# Binder variants against a NimA-like flavoprotein

The target was the nitroimidazole reductase NimA-like FMN-containing flavoprotein (pyridoxamine 5'-phosphate oxidase superfamily).

Target sequence: MPDRMTRAEREAFLTDVRVGVLAVTSDDPERAPVSAPVWYDYSPETGVTVIMNAKSRKGVAIEAARRFVLVVQSEATPYRYVTVEGPVTEIRSPDTAKDLLPMAIRYLGEDFGSTYTKEWEEAGGSETDLVYVMKPQQWNTADFTNDFA

Starting binder sequence: SRMLNKEEMEEIYKEVIERFDKVVAKVDDETKKDMIFRVLEHTVERIIKEFKDYRAGKLNKKEIRSLQEMMEIALIFSPFV

A model of the two together, with the target as the first chain:
């Protein structure tokens, strides 16, 4: 039986740099949920932030459903995961300096993150992408540390 | 990162192209909309254009460093597309 995470533990887990898996109900009722790995940012004050092409299947599905799930897991022992879901409370145009650059630096570090941001802007990302903010409402967490001790 | 010599630049360029070709062979139309793929594709297109100038000796040191950084970015993102 895995342990549940405390509020502080799950917030720290989401704050660590990890690739998340997004899941959202498809806008086509005959299709399974849309799911894909994503970069995300998290804070208790804002919630979960993702950035993506508004015309992608993920973006279209989020626009229609106005909610999604984020799953984040450790890749090595001790195995742990956080699942968090809730409504999308904000959809807006990205600010390159305030939204994209911090996200890129979080995952790539300052030098590569700055270069990625420049290439993203030159590729038209600020015109094609939207920022989606989800407010966590439901959490499901597991910590298997004691199951492997 | 340190500046690469001419042989190292050629080796990285070859790897960038080989990895990009593999990514392109495997991606579908939906994945082509992803921010990471679009950045990768745009970056590789610029690398190809600028590497011609690099081989011709037309780039200054700042431009060569920029080209090296773009190639390093392309290698970082190929596995994630």
């Amino acid at each position: 039986m895995p342990d549940r995470m405390t509020r502080a533990e799950r917030e720290a887990f989401l704050t660590d740099v990890r690739v998340g898996v997004l899941a959202v109900t498809s806008d086509d009722p005959e299709r399974a949920p849309v799911s894909a790995p994503v970069w995300y940012d998290y804070s208790p004050e804002t919630g979960v932030t993702v950035i993506m092409n508004a015309k992608s299947r993920k973006g279209v599905a989020i626009e229609a459903a106005r909610r999604f799930v984020l799953v984040v897991q450790s890749e090595a022992t001790p195995y742990r995961y956080v699942t968090v879901e809730g409504p999308v409370t904000e959809i807006r145009s990205p600010d390159t300096a305030k939204d994209l650059l911090p996200m890129a630096i979080r995952y790539l570090g300052e030098d590569f993150g700055s270069t990625y941001t420049k290439e993203w802007e030159e590729a038209g990302g600020s015109e094609t992408d939207l920022v989606y903010v989800m407010k966590p409402q439901q959490w499901n967490t597991a910590d298997f540390t004691n199951d492997f001790a | 990162s340190r500046m690469l010599n001419k042989e190292e630049m050629e080796e990285i360029y070859k790897e960038v192209i080989e990895r990009f070709d593999k990514v392109v062979a495997k991606v579908d139309d939906e994945t082509k909309k992803d921010m990471i793929f679009r950045v990768l594709e745009h970056t590789v297109e610029r690398i190809i254009k600028e590497f011609k100038d690099y081989r011709a000796g037309k780039l200054n040191k700042k431009e060569i460093r920029s080209l090296q950084e773009m190639m390093e970015i392309a290698l970082i993102f190929s596995p994630f597309v």

All structures and effects on binding were computed rather than measured, and reflect how a predictive model judged each interface.

## Binder helices 3 and 4

Mutating the starting binder from E to D at position 69 and F to V at position 77 shifted predicted binding unfavorably. On binder helix 4, E69 had only grazed target T115, whereas F77 had rested against target W39, L108 and Y116. The variant could not be placed reliably. Valine may have been too small for that hydrophobic patch, although the two mutations were not separated.

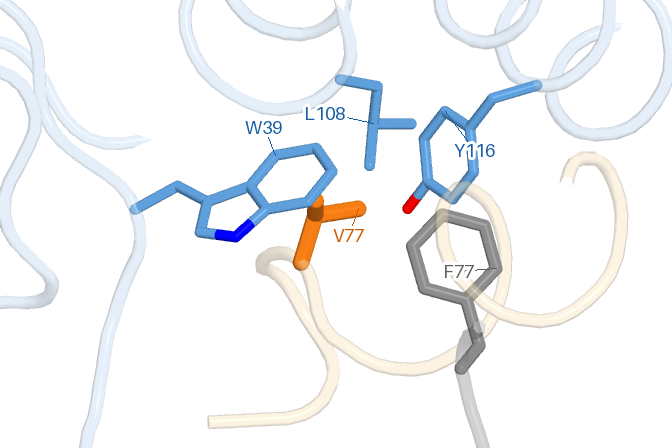
F to V at position 77, overlaid on the earlier pose, with the old side chain gray, the new one orange, and target W39, L108 and Y116 blue. Here and below, any dashes link polar atoms that lie close in one sampled model; the text counts only contacts that most of the models share.

The binder bearing F to R at position 77 underperformed the incumbent, still the starting design, in predicted binding. No dependable pose emerged, plausibly because a charged group is costly to bury among the nonpolar target side chains that had met the ring.

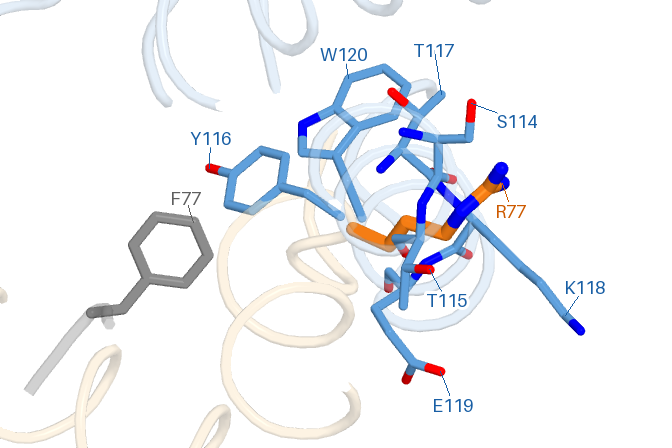
F to R at position 77, overlaid on the earlier pose near target T115, Y116 and W120.

The modelled effect of H to D at position 42 with E to D at position 69 was to reduce binding. H42, on binder helix 3, had hydrogen-bonded to target E119 and lain against E122 and A123. The new arrangement was uncertain, but an aspartate beside two target glutamates would be expected to meet repulsion.

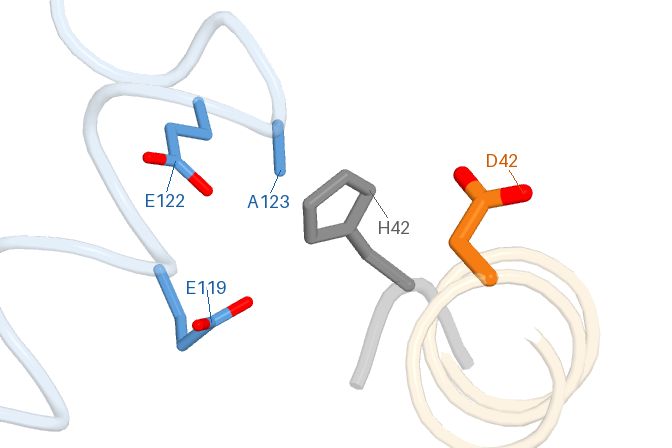
H to D at position 42, overlaid on the earlier pose beside target E119, E122 and A123.

The model indicated that E to Q at position 69 with I to R at position 73 weakened the interface. Binder I73 had packed against target F112 and T115, and the variant had no well-defined placement. Arginine probably suited this largely nonpolar contact poorly, though the glutamine may also have contributed.

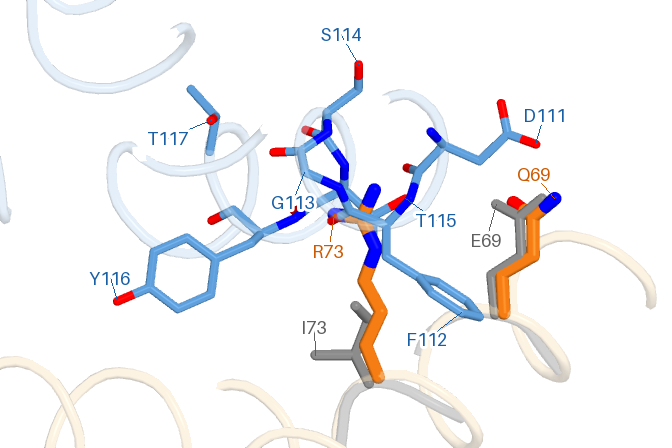
I to R at position 73 and E to Q at position 69, overlaid on the earlier pose near target D111, F112 and T115.

Introducing H to F at position 42 and M to K at position 70 gave a large favorable shift in predicted binding, and this design became the incumbent. The binder moved, and its F42 met target F112, Y116 and E119, trading a hydrogen bond for aromatic packing. Binder K70 lay against target F112, whereas the methionine had only brushed target E119. Binder M35 exchanged target W120 for W39 and I51, and the hydrogen bonds to target N53 and T128 were lost. Added nonpolar contact may explain the gain, but neither mutation could be credited alone.

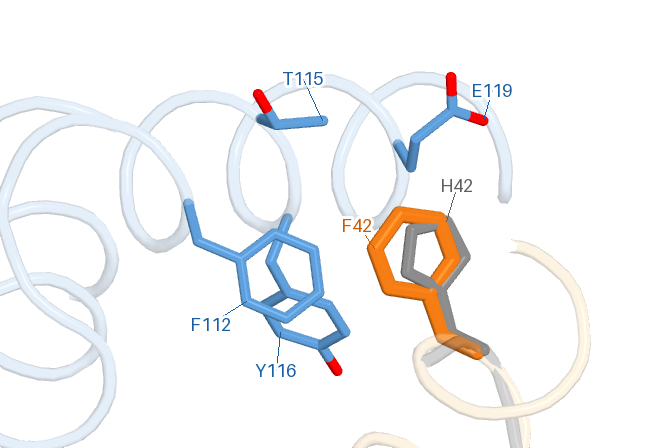
H to F at position 42, with the old binder overlaid on the new pose near target F112, Y116 and E119.

## Contacts around target W39, N53 and F112

The design carrying K to V at position 33 and F to Q at position 77 fell far below the incumbent in predicted binding. Binder K33 had contacted target N53 and S56, and binder F77 had by then settled against target V19, W39 and Y107. The variant lacked a reliable pose. Either a short nonpolar group at the polar site or an amide at the hydrophobic one could have been responsible.

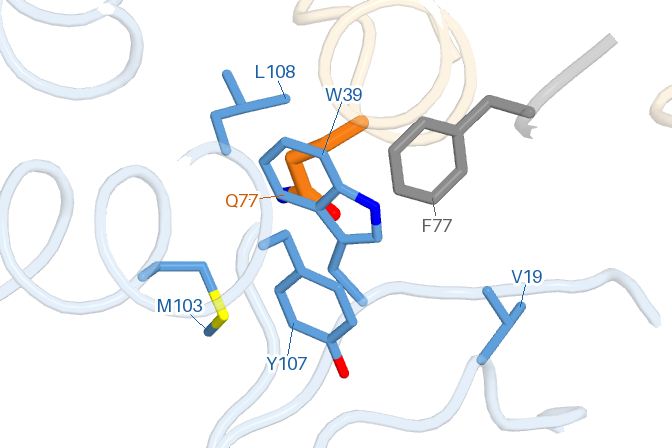
F to Q at position 77, overlaid on the earlier pose near target V19, W39 and Y107.

Together, R to K at position 38, K to H at position 70 and F to S at position 80 greatly reduced computed binding. In the incumbent, R38 formed a salt bridge with target D129, K70 touched target F112, and F80 covered target V19 and P37. With three contacts altered and no trustworthy pose, the loss could not be apportioned.

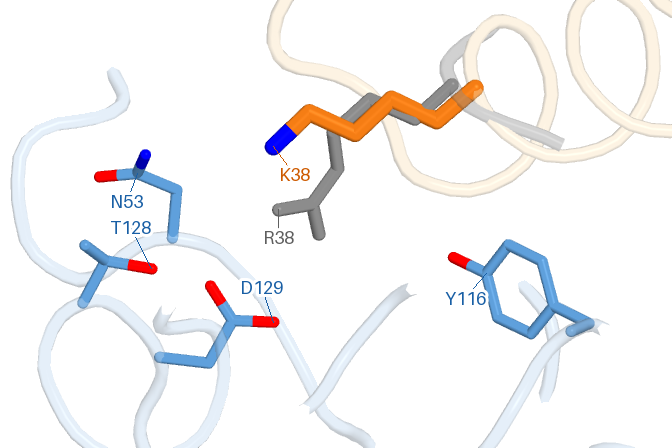
R to K at position 38, with target N53, Y116, T128 and D129.

According to the model, R to K at position 46 greatly strengthened the interface, and the mutation was carried forward. Binder R46 had leaned on target F112, while the lysine kept the positive charge but made no persistent contact with the target. The contacts did not explain this gain.

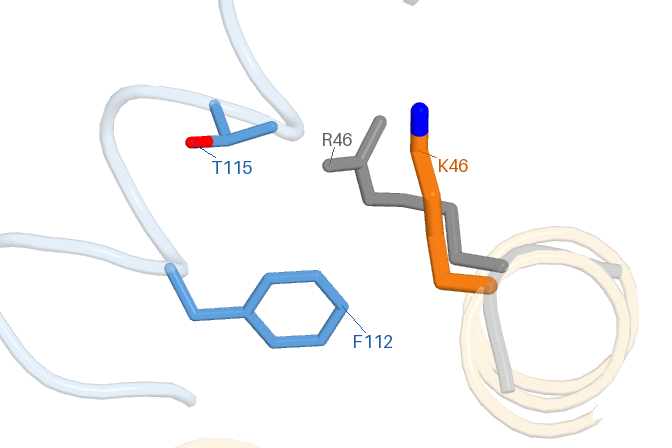
R to K at position 46, with target F112 and T115.

Placed in the new incumbent, F to E at position 77 shifted predicted binding sharply for the worse. The binder lost the ring that had met target V19, W39 and Y107 and could no longer be positioned with confidence. As with arginine, a charge appeared ill suited to these hydrophobic surroundings.

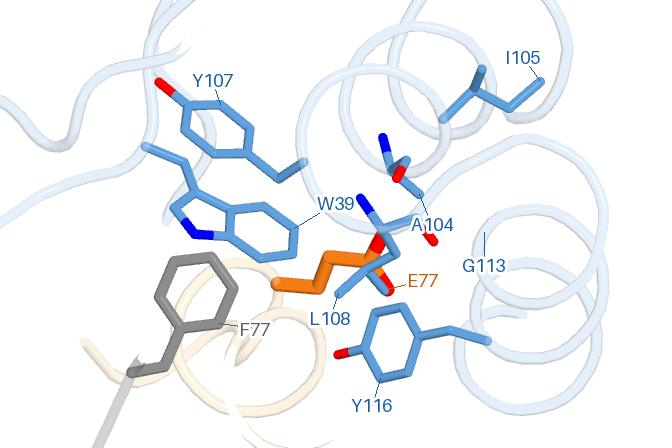
F to E at position 77, overlaid on the earlier pose near target W39, Y107 and L108.

The binder bearing F to G at position 80 was predicted to underperform the incumbent by a wide margin, and its placement was unresolved. Glycine left no side chain to cover target V19 and P37, and its flexibility may also have loosened the end of binder helix 4.

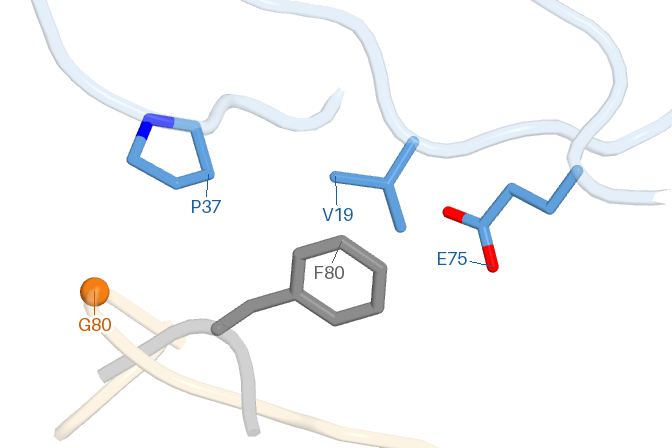
F to G at position 80, overlaid on the earlier pose near target V19, P37 and E75.

The combined effect of I to L at position 73, F to L at position 77 and F to M at position 80 was to improve predicted binding, and all three were retained. The pose shifted again. Binder L73 kept target F112 and exchanged L108 for T115 and Y116, binder L77 moved onto target L108 and Y116, and binder M80 only skimmed target W39 and L108. The hydrogen bonds to target N53 and T128 returned, as did packing between binder M35 and target W120. Aromatic rings were thus dispensable at positions 77 and 80 in this combination, perhaps because the replacements were still sizeable and hydrophobic.

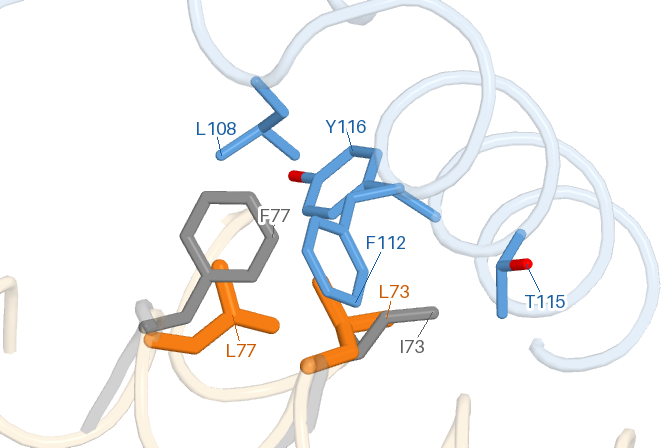
I to L at position 73 and F to L at position 77, with the old binder overlaid on the new pose near target L108, F112, T115 and Y116.

## The surface around target Y116 and W120 and its polar margins

The model found that M to L at position 35, R to S at position 38 and E to Y at position 72 greatly weakened the interface. In a shifted pose, binder L35 kept target W39 but met Y116 instead of W120. Binder S38 hydrogen-bonded to target Y116, where arginine had reached T128, and binder Y72 lost the glutamate's contact with target F112. Reduced reach at positions 35 and 38 was one possible cause.

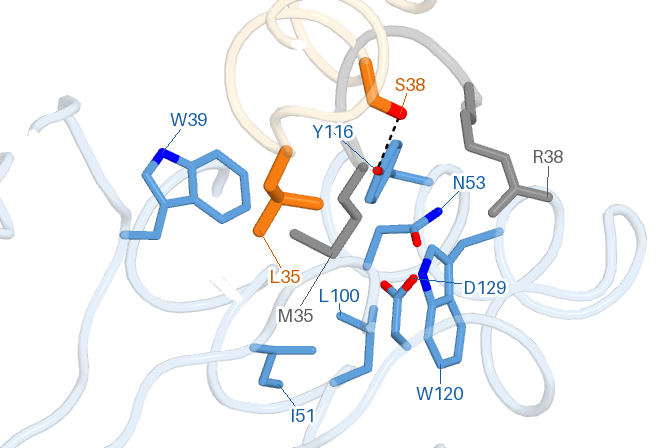
M to L at position 35 and R to S at position 38, with target W39, Y116, W120 and D129.

Placing K to R at position 46 and L to Y at position 77 in the incumbent caused a large unfavorable shift in predicted binding. In the incumbent's pose, K46 had come to form salt bridges with target E119 and E122. The variant moved, leaving its R46 against target F112 without either bridge. Binder Y77 left target L108 and Y116 for V19 and W39, and its new hydrogen bond to W39 apparently did not compensate.

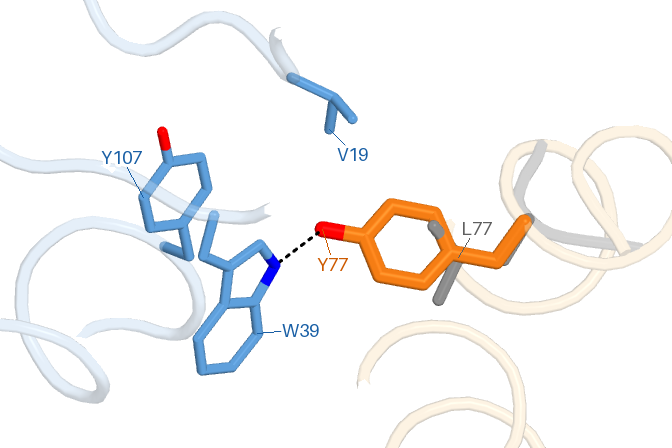
L to Y at position 77, with the old binder overlaid on the new pose near target V19, W39 and Y107.

The design with E to I at position 30, K to H at position 33 and V to S at position 39 trailed far behind the incumbent in modelled binding. Binder I30 and H33 still touched target R57 and N53, respectively, but both hydrogen bonds to those residues disappeared. Binder S39 hydrogen-bonded to target Y116 while losing valine's packing against W120. The design may have suffered both at the polar edge and in the hydrophobic center.

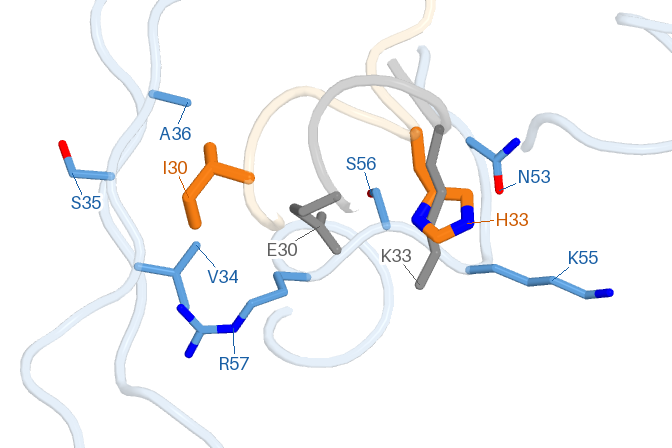
K to H at position 33 and E to I at position 30, with target N53, S56 and R57.

Relative to the incumbent, E to D at position 69 with I to N at position 76 sharply reduced expected binding. Binder E69 had hydrogen-bonded to target T115 and contacted D111 and F112, despite the like charge of D111, and binder I76 had also packed against target F112. Neither replacement held a steady contact, and the pose changed. Aspartate may have been too short, or asparagine too polar.

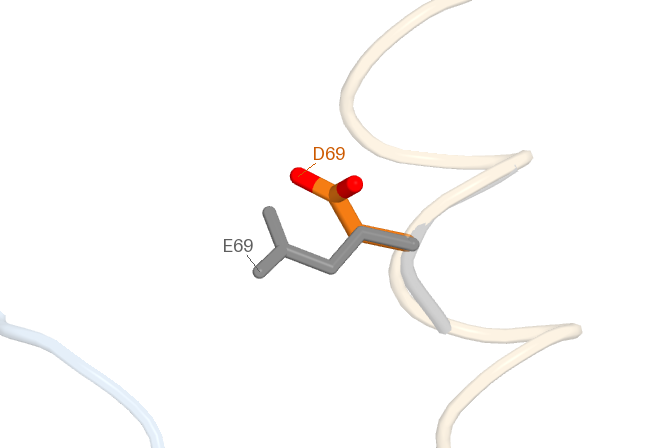
E to D at position 69, with the old binder overlaid on the new pose and no target residue near enough to draw.

The model predicted a much weaker interface for I to V at position 36, R to Q at position 38 and K to Y at position 46. As the binder shifted, its residue 36 moved from target W39 to P37, and its Q38 lost the hydrogen bond to target T128. Binder Y46 contacted target F112 and T115 and hydrogen-bonded to E119, but could not form salt bridges. Removing two positive charges near an acidic surface probably contributed.

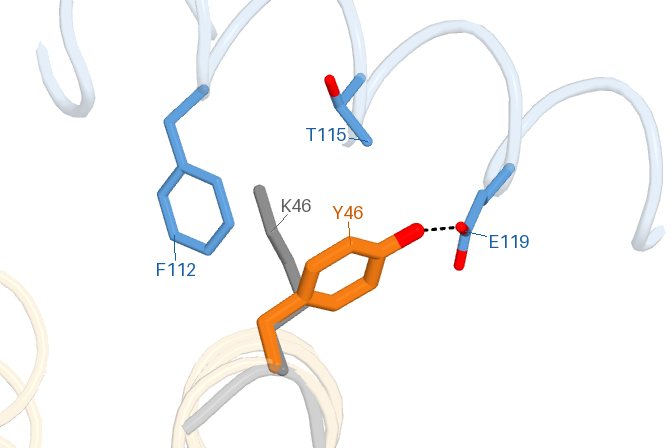
K to Y at position 46, with the old binder overlaid on the new pose near target F112, T115 and E119.

## The target helix from D111 to A123

Adding F to H at position 42, F to M at position 51 and E to I at position 69 left predicted binding about where it was, and the incumbent was kept. Binder H42 preserved packing against target E119, E122 and A123 and hydrogen-bonded to both glutamates. Binder I69 retained target F112 and T115, shedding both a hydrogen bond and the like-charge approach to D111. Position 51 had no stable target contact in either form. Gains and losses may have cancelled.

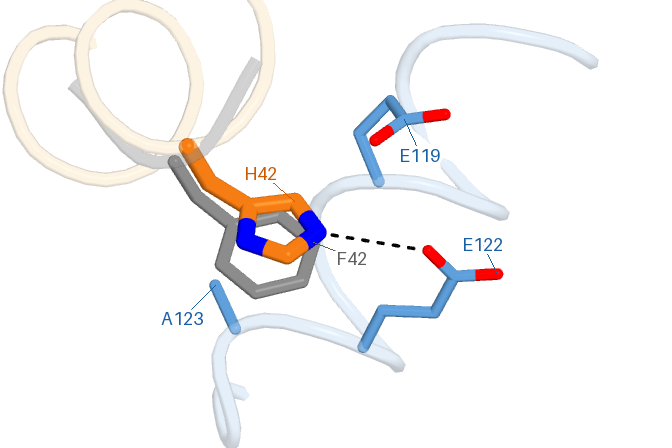
F to H at position 42, with target E119, E122 and A123.

The binder bearing E to K at position 72 performed far worse than the incumbent in predicted binding. Binder E72 had packed against target F112, whereas the lysine made no lasting contact. The pose shifted, separating binder M35 from target W120 and binder I36 from target W39. Since the glutamate had formed no salt bridge with the target, the contacts did not establish why reversing its charge cost so much.

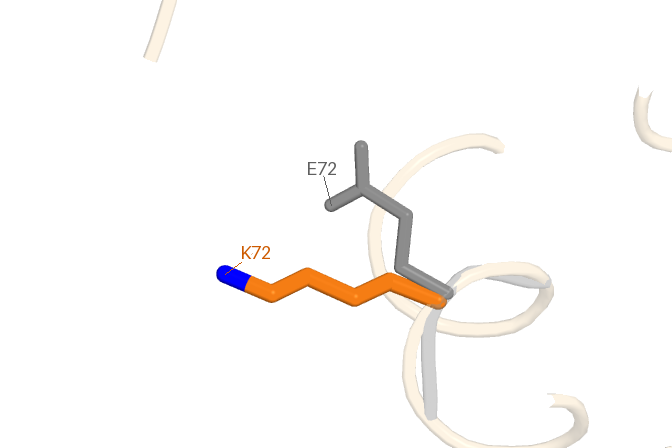
E to K at position 72, with the old binder overlaid on the new pose and no target residue near enough to draw.

## The complete interface

The best design combined H to F at position 42, R to K at position 46, M to K at position 70, I to L at position 73, F to L at position 77 and F to M at position 80. Its interface was modelled with confidence, and it was predicted to bind far better than the start.

Final binder sequence: SRMLNKEEMEEIYKEVIERFDKVVAKVDDETKKDMIFRVLEFTVEKIIKEFKDYRAGKLNKKEIRSLQEKMELALILSPMV

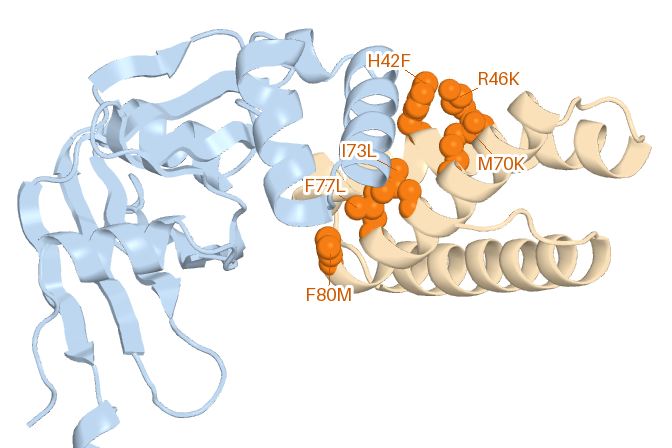
The final complex, with the target pale blue, the binder pale orange and side chains that differ from the start shown as orange spheres.

The predictions favored a hydrophobic center, with binder M35, I36 and V39 covering target W39, Y116 and W120, and binder L73, I76 and L77 covering target L108, F112 and Y116. Position 77 accepted phenylalanine or leucine, and position 42 a ring, either phenylalanine or, alongside other mutations, histidine. Around this center they favored long polar side chains: binder E30 bonding to the backbone of target R57, R38 to target T128, and K46 pairing with target E119 and E122. Binder K33 bonded to target N53 through its own backbone, and glutamate was preferred to lysine at position 72.

The clearest features to avoid, from single mutations, were charge at position 77, glycine at 80, lysine at 72 and arginine in place of lysine at 46. Aspartate at 42, arginine at 73 and small polar residues at 39 or 76 were disfavored only in combination, so the predictions against them are less certain.